User: The target is an acyl carrier protein from Streptomyces, possibly one domain of a longer protein. The binder is a nanobody, and residue numbers simply run in sequence along each chain.
Target sequence: MSNPTHEQLYDRLVAVLQYLHDAPAEQLTPDATYAGLGVDSLTMVEISLRLERELGVEVTDTELSQDLSLAETVRLIESKLSADGPLHQTTA
Starting nanobody: QVQLQESGGGLVQAGGSLRLSCAVSGISISIYDMYWYRQAPGKQRELVAIIRSGKPPLYADSAKGRFTISRDNTKNTVYLQMDNLKPEDTAVYYCNAYRRGEDYWGQGTQVTVSS

Modelled complex:
């Protein structure tokens, strides 16, 4: 399967958070941070583990900080999914 | 081949203690992240404790202050000391070794805490 869309990644992240962290769906907005949602350190590691196991992306618990928003998390995942790197040695 | 063998489970009264062991063969635990999970009947599997090289252990809120994860790299064994056990701790406990591309599980050990 090709890379998921931004919306698909966001929806998956929200579903993971609803499963791991009991917060009302109305609080799970793109601008919400993990700190603002009250997500603890173990849950942050669990999110990281699920991303690696399900998507094959390495998002460390250092990169997935308490101050990160849900939208920023999706952008971080997107950057990891395109991890062939934008830079190749080409002379066009 | 790689084998994770949990032991130390059993029946214990509320307030009691158990020490679980996860004896590992086929890999060196020193280069893996090691986890304890548990699964109670009718519930989803949940992460209980994590021990990673060079980092402090982490615990679920339900385990903090009562459970201690440790490892002995020379015996290639991970432990979960469980104190002040409660009936809600009743579950099958699984040891898991993870490193990118490598995900190994034990068969589990039953812990039953009677009220």
């Amino acid at each position: 399967m090709s890379n998921p869309t931004h919306e698909q990644l966001y929806d998956r992240l929200v579903a993971v958070l609803q499963y791991l962290h009991d917060a009302p769906a109305e609080q799970l907005t793109p601008d919400a941070t993990y700190a603002g949602l009250g997500v603890d350190s173990l849950t942050m590691v669990e999110i990281s583990l699920r991303l690696e196991r399900e998507l094959g992306v390495e998002v460390t618990d250092t990169e997935l900080s308490q101050d990160l928003s849900l939208a920023e998390t999706v952008r971080l995942i997107e950057s990891k999914l395109s991890a062939d790197g934008p830079l190749h040695q080409t002379t066009a | 081949q790689v084998q994770l063998q949990e032991s130390g489970g059993g029946l214990v009264q509320a307030g009691g203690s158990l020490r679980l062991s996860c004896a590992v063969s086929g890999i060196s635990i020193s280069i893996y992240d090691m986890y304890w999970y548990r699964q109670a009947p009718g519930k989803q599997r949940e992460l209980v404790a994590i021990i990673r090289s060079g980092k402090p252990p982490l615990y679920a809120d339900s385990a903090k202050g009562r459970f201690t994860i440790s490892r002995d790299n020379t015996k290639n064994t991970v432990y979960l000391q469980m104190d002040n056990l409660k009936p809600e701790d009743t579950a099958v406990y699984y040891c898991n070794a993870y490193r990118r591309g490598e995900d190994y599980w034990g068969q589990g050990t039953q812990v039953t805490v009677s009220s």
Which part of the target is in play?

Expert: The site is mostly helical. The target's helices supply Tyr19, Ser41, Leu42, Val45, Glu46, Leu49, Glu52 and Arg53, and its loops add Asp40, Gly56, Val57, Glu58 and Asp61. Ser41 sits in the Asp-Ser-Leu motif, where carrier proteins usually receive their phosphopantetheine arm. So there are greasy side chains to cover, several acids around them, and one arginine. Both the structures and the outcomes discussed here are computed, and an experiment could disagree with them.

User: How does the starting nanobody sit there?

Expert: The model does not settle on a placement for it, so its contacts can't be read. Early comparisons therefore rest on outcomes and general chemistry.

User: Take L58A/Y59F/D103S first. The first two are in CDR2, the third in CDR3.

Expert: This variant is predicted to weaken binding, so the starting design remains the best design so far. Ala58 is smaller than leucine, Phe59 lacks tyrosine's hydroxyl, and Ser103 loses aspartate's negative charge. Neither design has a dependable placement, so the contacts can't say which substitution matters.

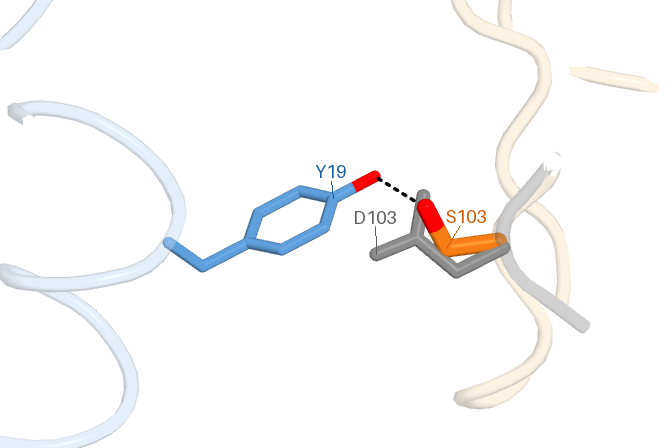
D103S, with the old side chain in gray, the new one in orange and the target's Tyr19 in blue; the old binder is laid onto the new pose. In every panel, a dashed line is a polar contact in that particular model; the discussion ignores those that don't recur across predictions.

User: What about a milder pair, L58V/D103S?

Expert: Predicted binding is again weaker, and the start is kept. Valine is still greasy, only a little shorter than leucine, while serine again removes the charge at 103. The placement stays unclear, so the two effects can't be separated.

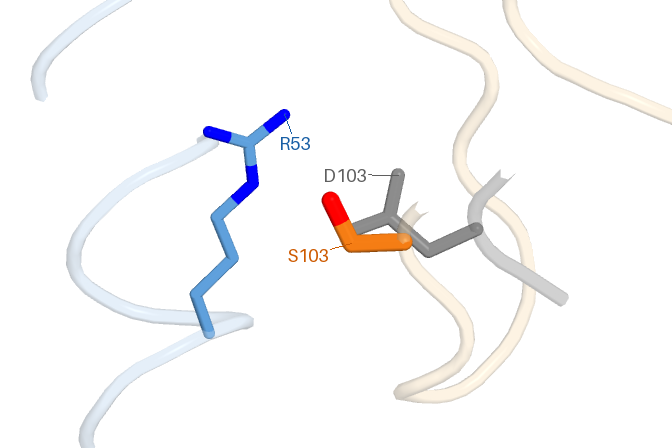
D103S, shown with the target's Arg53.

User: And L58Y/Y59N/Y98T, with a larger residue at 58 and smaller ones at 59 and at 98 in CDR3?

Expert: Predicted affinity decreases, and nothing is carried forward. Tyr58 adds a ring, whereas Asn59 and Thr98 each remove one. The loss of aromatic surface may contribute, but with no trustworthy contacts that is only a guess.

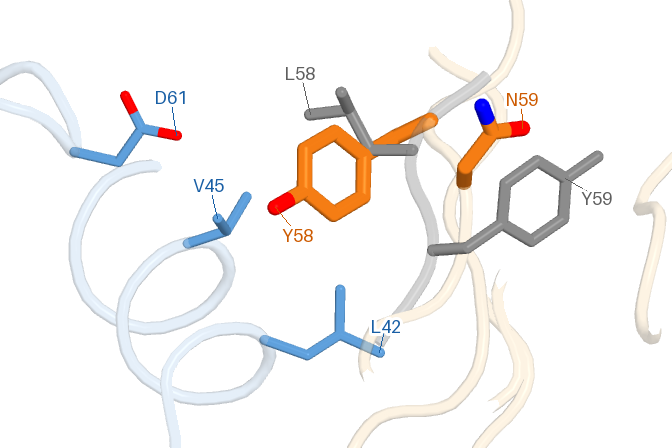
L58Y and Y59N near the target's Leu42, Val45 and Asp61, with the old binder laid onto the new pose.

User: Now CDR1: I29L/I31G/D33S.

Expert: The combination is predicted to be damaging, and the start stands. Leu29 is a near match for isoleucine, but Gly31 has no side chain and Ser33 is uncharged. Glycine may loosen the loop, though no readable contact tests that idea.

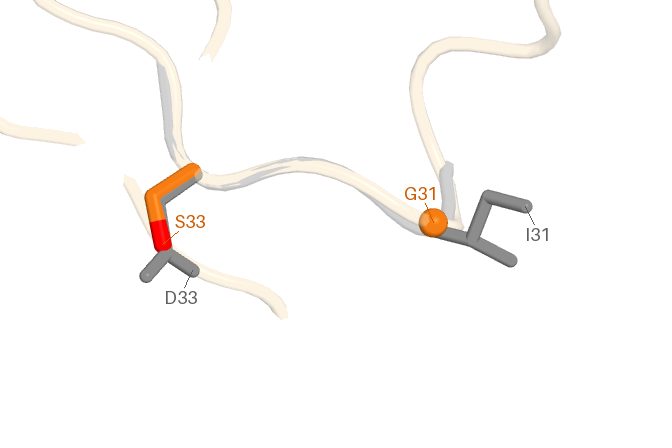
I31G and D33S in the binder's CDR1, with the old binder laid onto the new pose; no target residue is close enough to draw.

User: Y35W/Y59F/Y98I changes three tyrosines, one in each CDR.

Expert: It is predicted to weaken binding, so all three tyrosines stay. Trp35 is bulkier, Phe59 keeps its ring without the hydroxyl, and Ile98 is greasy but not aromatic. All three lose tyrosine's hydroxyl, which could cost polar contacts, but none can be identified here.

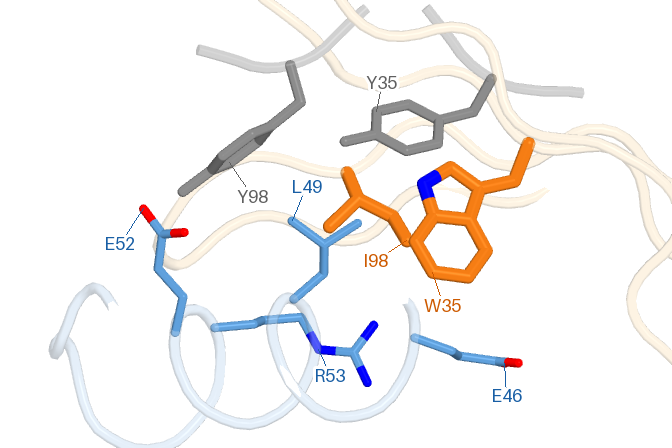
Y35W and Y98I beside the target's Glu46, Leu49, Glu52 and Arg53.

User: Next is I50M/Y98E/R100K, one substitution in CDR2 and two in CDR3.

Expert: Predicted binding is weaker, and the starting design is still the reference. Met50 remains greasy and Lys100 remains positive, so Glu98, which swaps a ring for a negative charge, is the sharpest chemical change. That makes it a suspect, not a proven cause, since the contacts are unreadable.

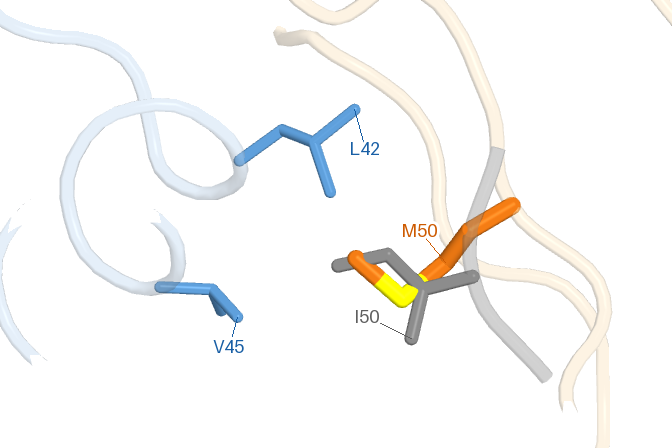
I50M near the target's Leu42 and Val45.

User: Y35L/N96Y makes CDR1 position 35 greasier and puts an aromatic at CDR3 position 96.

Expert: Predicted affinity increases, and both substitutions carry forward into a new best design so far. Contacts can now be read: Leu35 lightly meets the target's Leu49, and Tyr96 hydrogen-bonds to its Arg53. Tyrosine's combination of ring and hydroxyl plausibly suits this mixed patch, but the pair was changed together, so neither gets sole credit.

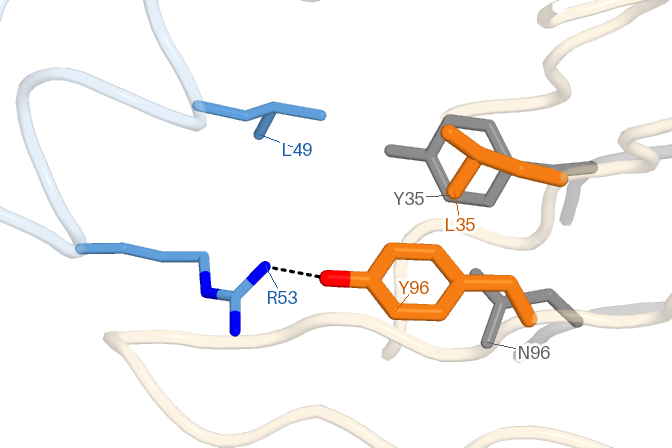
Y35L and N96Y beside the target's Leu49 and Arg53.

User: From that design, how does L35Y/Y98E/G101N do?

Expert: It is predicted to be damaging by a wide margin, and the best design so far is unchanged. Before the change, Leu35 has its light contact with the target's Leu49, Tyr98 lies against Leu49 and Arg53, and Gly101 has no lasting contact. Afterwards the placement is no longer dependable. A charged Glu98 is probably a poor cover for Leu49, although the return of Tyr35 is mixed in.

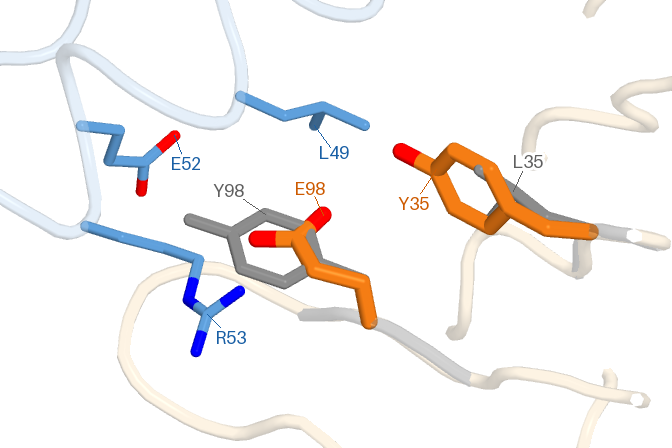
L35Y and Y98E near the target's Leu49, Glu52 and Arg53, with the variant laid onto the earlier design's pose.

User: Y96Q/R100Y moves the aromatic along CDR3, in effect.

Expert: The variant is predicted to strengthen binding, and Gln96 and Tyr100 are both kept. Gln96 gives up the hydrogen bond to the target's Arg53 and only grazes it. Arg100 had merely brushed Glu52; Tyr100 covers Glu52, Gly56, Val57 and Glu58 and hydrogen-bonds to Gly56's backbone. Tyr98 also gains a hydrogen bond to Glu52, while the binder's Tyr37 loses Glu46 and Ile50 loses its packing on Leu42. The broad contact from Tyr100 may outweigh those losses.

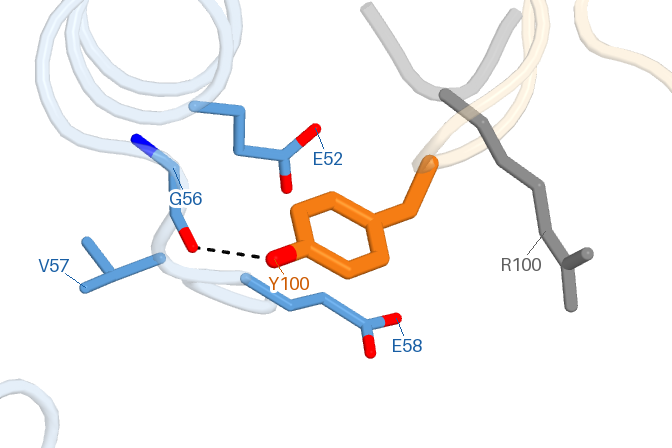
R100Y beside the target's Glu52, Gly56, Val57 and Glu58.

User: Now Y32F/I50V/Q96Y, which touches all three CDRs.

Expert: Predicted binding is much stronger, and all three substitutions join the best design so far. Residue 32 has no lasting target contact as either tyrosine or phenylalanine. Val50 packs against the target's Leu42, where Ile50 had only light contact with Leu42 and Val45. Tyr96 now lies on Leu49, and Tyr37 regains both its packing and its hydrogen bond at Glu46, though Arg52 stops packing on Val45. Better greasy contact at Leu42 and Leu49 is a reasonable explanation, shared between positions 50 and 96.

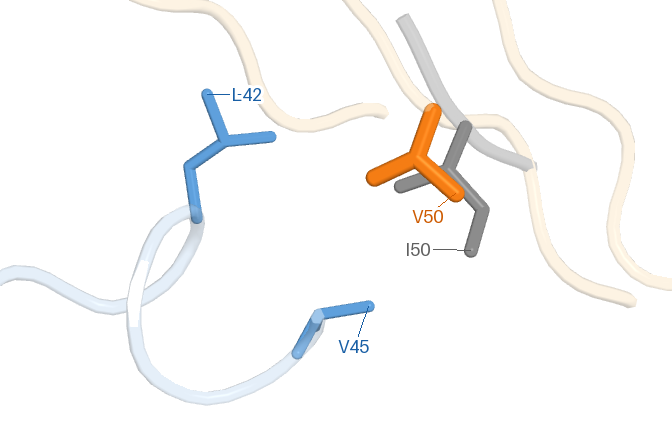
I50V near the target's Leu42 and Val45.

User: What does V50I/Y96N/Y100R do to it?

Expert: Predicted affinity decreases sharply, so Val50, Tyr96 and Tyr100 remain. Ile50 makes only light contacts with the target's Leu42, Val45 and Leu49. Asn96 hydrogen-bonds to Arg53 but no longer packs on Leu49, and Arg100 just grazes Glu52 and Gly56. Tyr37 switches its hydrogen bond from Glu46 to Arg53, and Leu58 leaves Ser41, while Tyr98 picks up packing on Glu52. Losing two rings from CDR3 probably hurts, but three changes are tangled here.

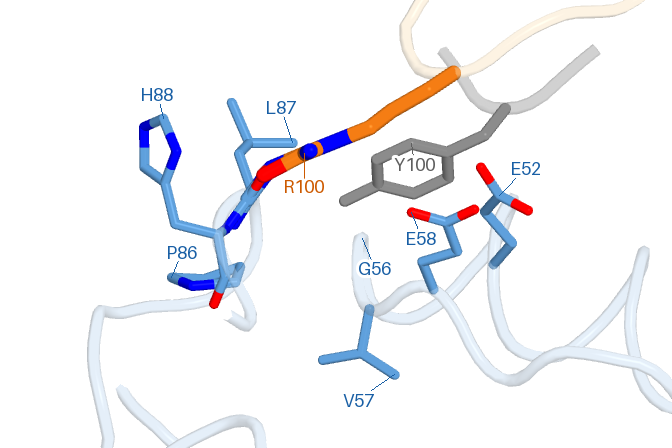
Y100R near the target's Glu52, Gly56, Val57, Glu58, Pro86, Leu87 and His88.

User: Does K55A/Y100R, in CDR2 and CDR3, fare differently?

Expert: No, it too is predicted to weaken binding greatly, and it is set aside. Lys55 forms a salt bridge with the target's Asp61, which uncharged Ala55 cannot do. Arg100 loses Tyr100's whole set of contacts, from Glu52 through Glu58, and finds no stable replacement. Nearby acids evidently don't guarantee a good home for arginine, but the share of each substitution is unknown.

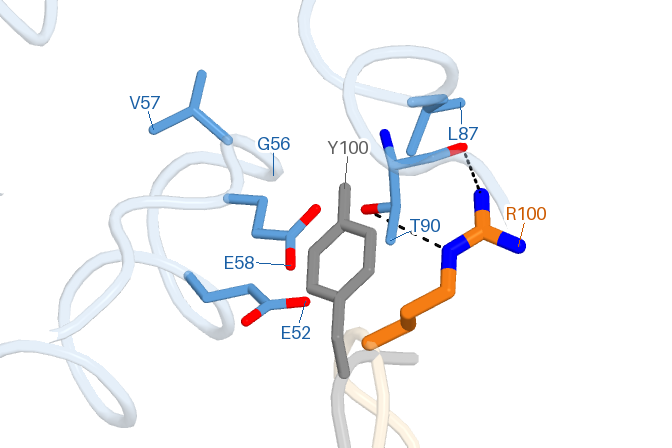
Y100R near the target's Glu52, Gly56, Val57, Glu58, Leu87 and Thr90.

User: L35M/Y59R/Y100I keeps positions 35 and 100 greasy.

Expert: This variant is predicted to be strongly damaging, and the best design so far holds. Met35 actually packs better on the target's Leu49 than Leu35 does, and Tyr98 gains packing on Glu52. Against that, Arg59 drops a light contact with Leu42, and Leu58 no longer packs there. Ile100 still covers Gly56, Val57 and Glu58 but loses Glu52 and the hydrogen bond to Gly56's backbone. Isoleucine has no hydroxyl to make that bond, which may be part of the cost.

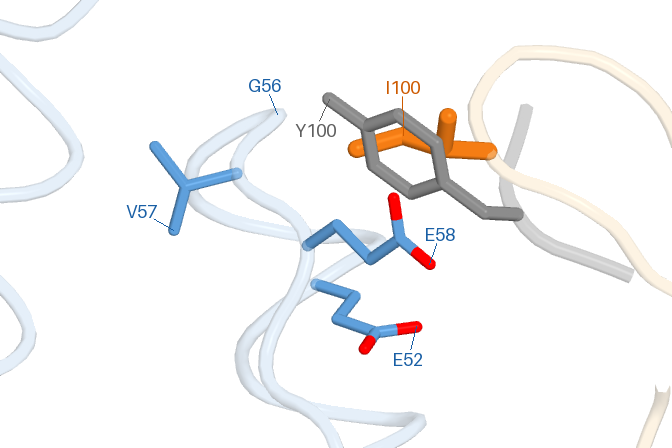
Y100I beside the target's Glu52, Gly56, Val57 and Glu58.

User: And L58G/D103Q?

Expert: Predicted binding is far weaker, so Leu58 and Asp103 are retained. In the best design so far, Leu58 packs on the target's Ser41 and Leu42, and Asp103 forms a salt bridge with Arg53. The variant has no dependable placement. Glycine has no side chain to cover Leu42 and glutamine has no charge to pair with Arg53, so both probably contribute, in unknown proportion.

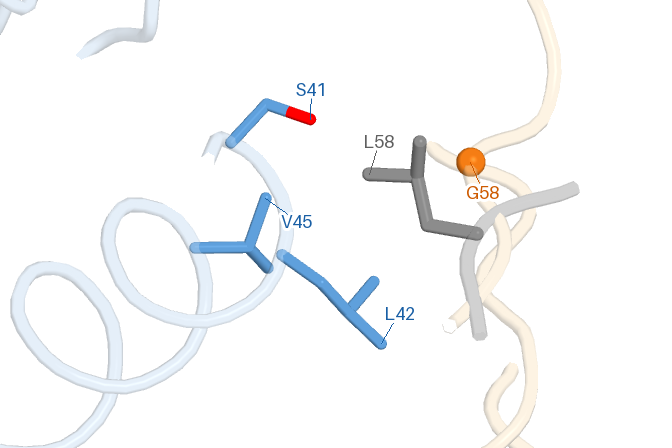
L58G near the target's Ser41, Leu42 and Val45.

User: L35Y/Y96N/Y100R restores the starting residues at three positions. What then?

Expert: It is predicted to be severely damaging, and none of the three is adopted. Only Phe32 and Val50 now separate the variant from the starting nanobody, and the placement becomes unreliable again. What disappears is Leu35's light touch on the target's Leu49, Tyr96's packing on that same leucine, and Tyr100's contacts from Glu52 to Glu58. The inference is that Phe32 and Val50 cannot sustain this interface without help from the other three positions.

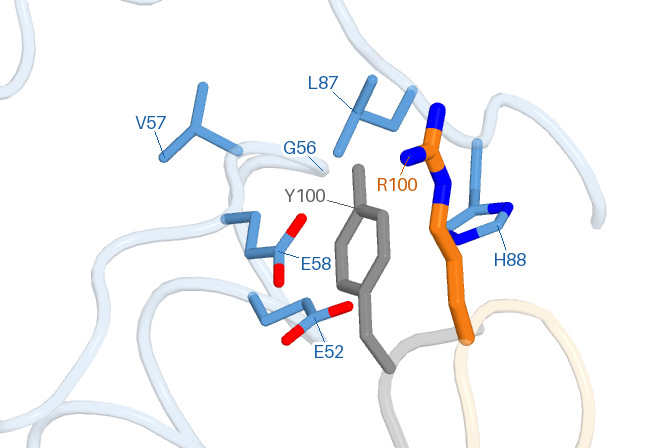
Y100R near the target's Glu52, Gly56, Val57, Glu58, Leu87 and His88.

User: L35D/Y96R/Y100R puts charge at all three of those positions.

Expert: Predicted affinity falls by a large amount, and the best design so far is untouched. Leu35 and Tyr96 both face the target's Leu49, and Tyr100 covers the Gly56 region; with the charged trio, no dependable placement remains. Charged side chains are likely a poor match for a greasy leucine, though the three effects aren't separated.

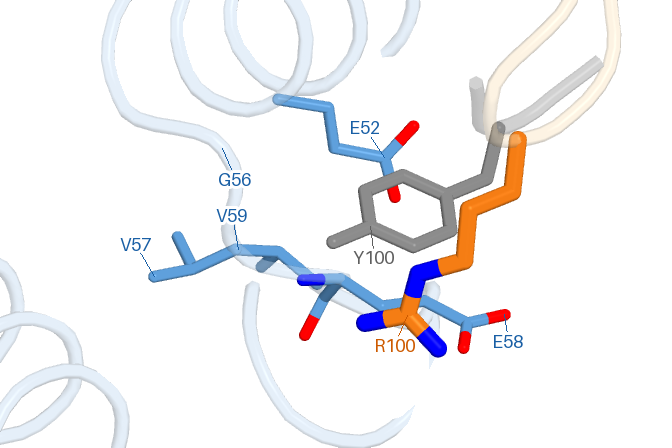
Y100R near the target's Glu52, Gly56, Val57, Glu58 and Val59, with the variant laid onto the earlier design's pose.

User: L35P/Y100W keeps an aromatic at 100 but puts proline in CDR1.

Expert: The pair is predicted to weaken binding heavily, so Leu35 and Tyr100 stay. The placement is lost, along with Leu35's touch on the target's Leu49 and Tyr100's contacts around Gly56. Proline restricts the backbone and may disturb CDR1, while tryptophan is bulkier than tyrosine. Either could be responsible.

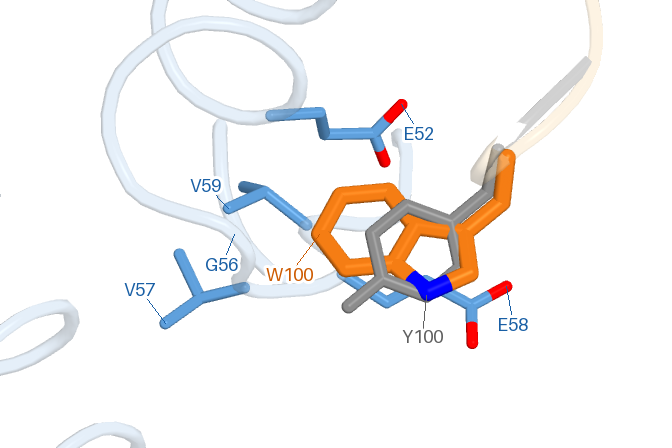
Y100W near the target's Glu52, Gly56, Val57, Glu58 and Val59, with the variant laid onto the earlier design's pose.

User: Which design is best overall, and how does it differ from the start?

Expert: It is the one reached with Y32F/I50V/Q96Y. Relative to the start it carries Y32F/Y35L/I50V/N96Y/R100Y, and its predicted binding is far stronger, with a confidently modelled interface.
Best design: QVQLQESGGGLVQAGGSLRLSCAVSGISISIFDMLWYRQAPGKQRELVAVIRSGKPPLYADSAKGRFTISRDNTKNTVYLQMDNLKPEDTAVYYCYAYRYGEDYWGQGTQVTVSS

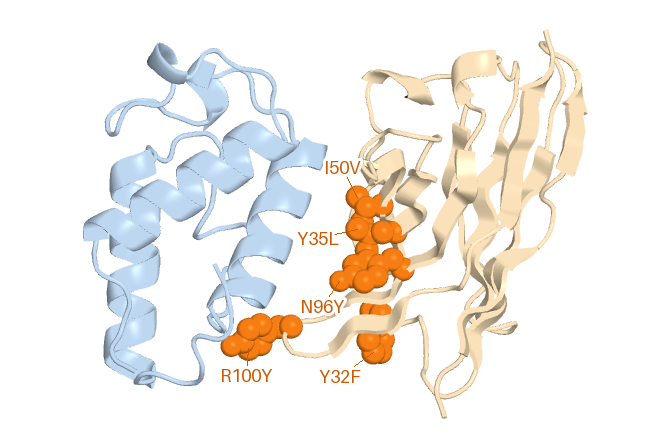
The whole complex, with the target in pale blue, the binder in pale orange and the side chains that differ from the start as orange spheres.

User: So what does this target want from a binder?

Expert: The predictions favor greasy and aromatic side chains over the helical surface, with charges placed only where they find a partner. At the target's Leu42, that means the binder's Val50 and Leu58, helped by framework Leu47. Alanine, valine, tyrosine and glycine at 58 all appear in weaker-predicted variants, though never alone.

In CDR3, the predictions favor three tyrosines. Tyr96 covers the target's Leu49; Tyr98 packs on Leu49 and Arg53 and hydrogen-bonds to Glu52; Tyr100 spans Glu52 to Glu58 and hydrogen-bonds to Gly56's backbone. Gln96 did feature in one improvement, so tyrosine there isn't an absolute need. At 100, arginine, isoleucine and tryptophan all accompany large predicted losses, but always beside other substitutions. Leucine is the favored choice at 35, where its contact is light; methionine packs more closely, yet its variant still fares worse.

For charge, Lys55 and Arg52 pair with the target's Asp61, and the binder's Asp103 pairs with Arg53. Keeping these is sensible, although Arg52 was never varied. Framework Tyr37 and Gln44 add hydrogen bonds to Glu46 and Tyr19. One blemish remains: the binder's own Asp61 lies close to the target's Asp40, and like charges repel.

What to avoid, on these predictions, is charge facing Leu49, a shrunken side chain at 58, and trading Tyr100 for arginine in the hope that nearby acids will hold it. Because every variant combined substitutions, these are well-supported leanings, not isolated effects.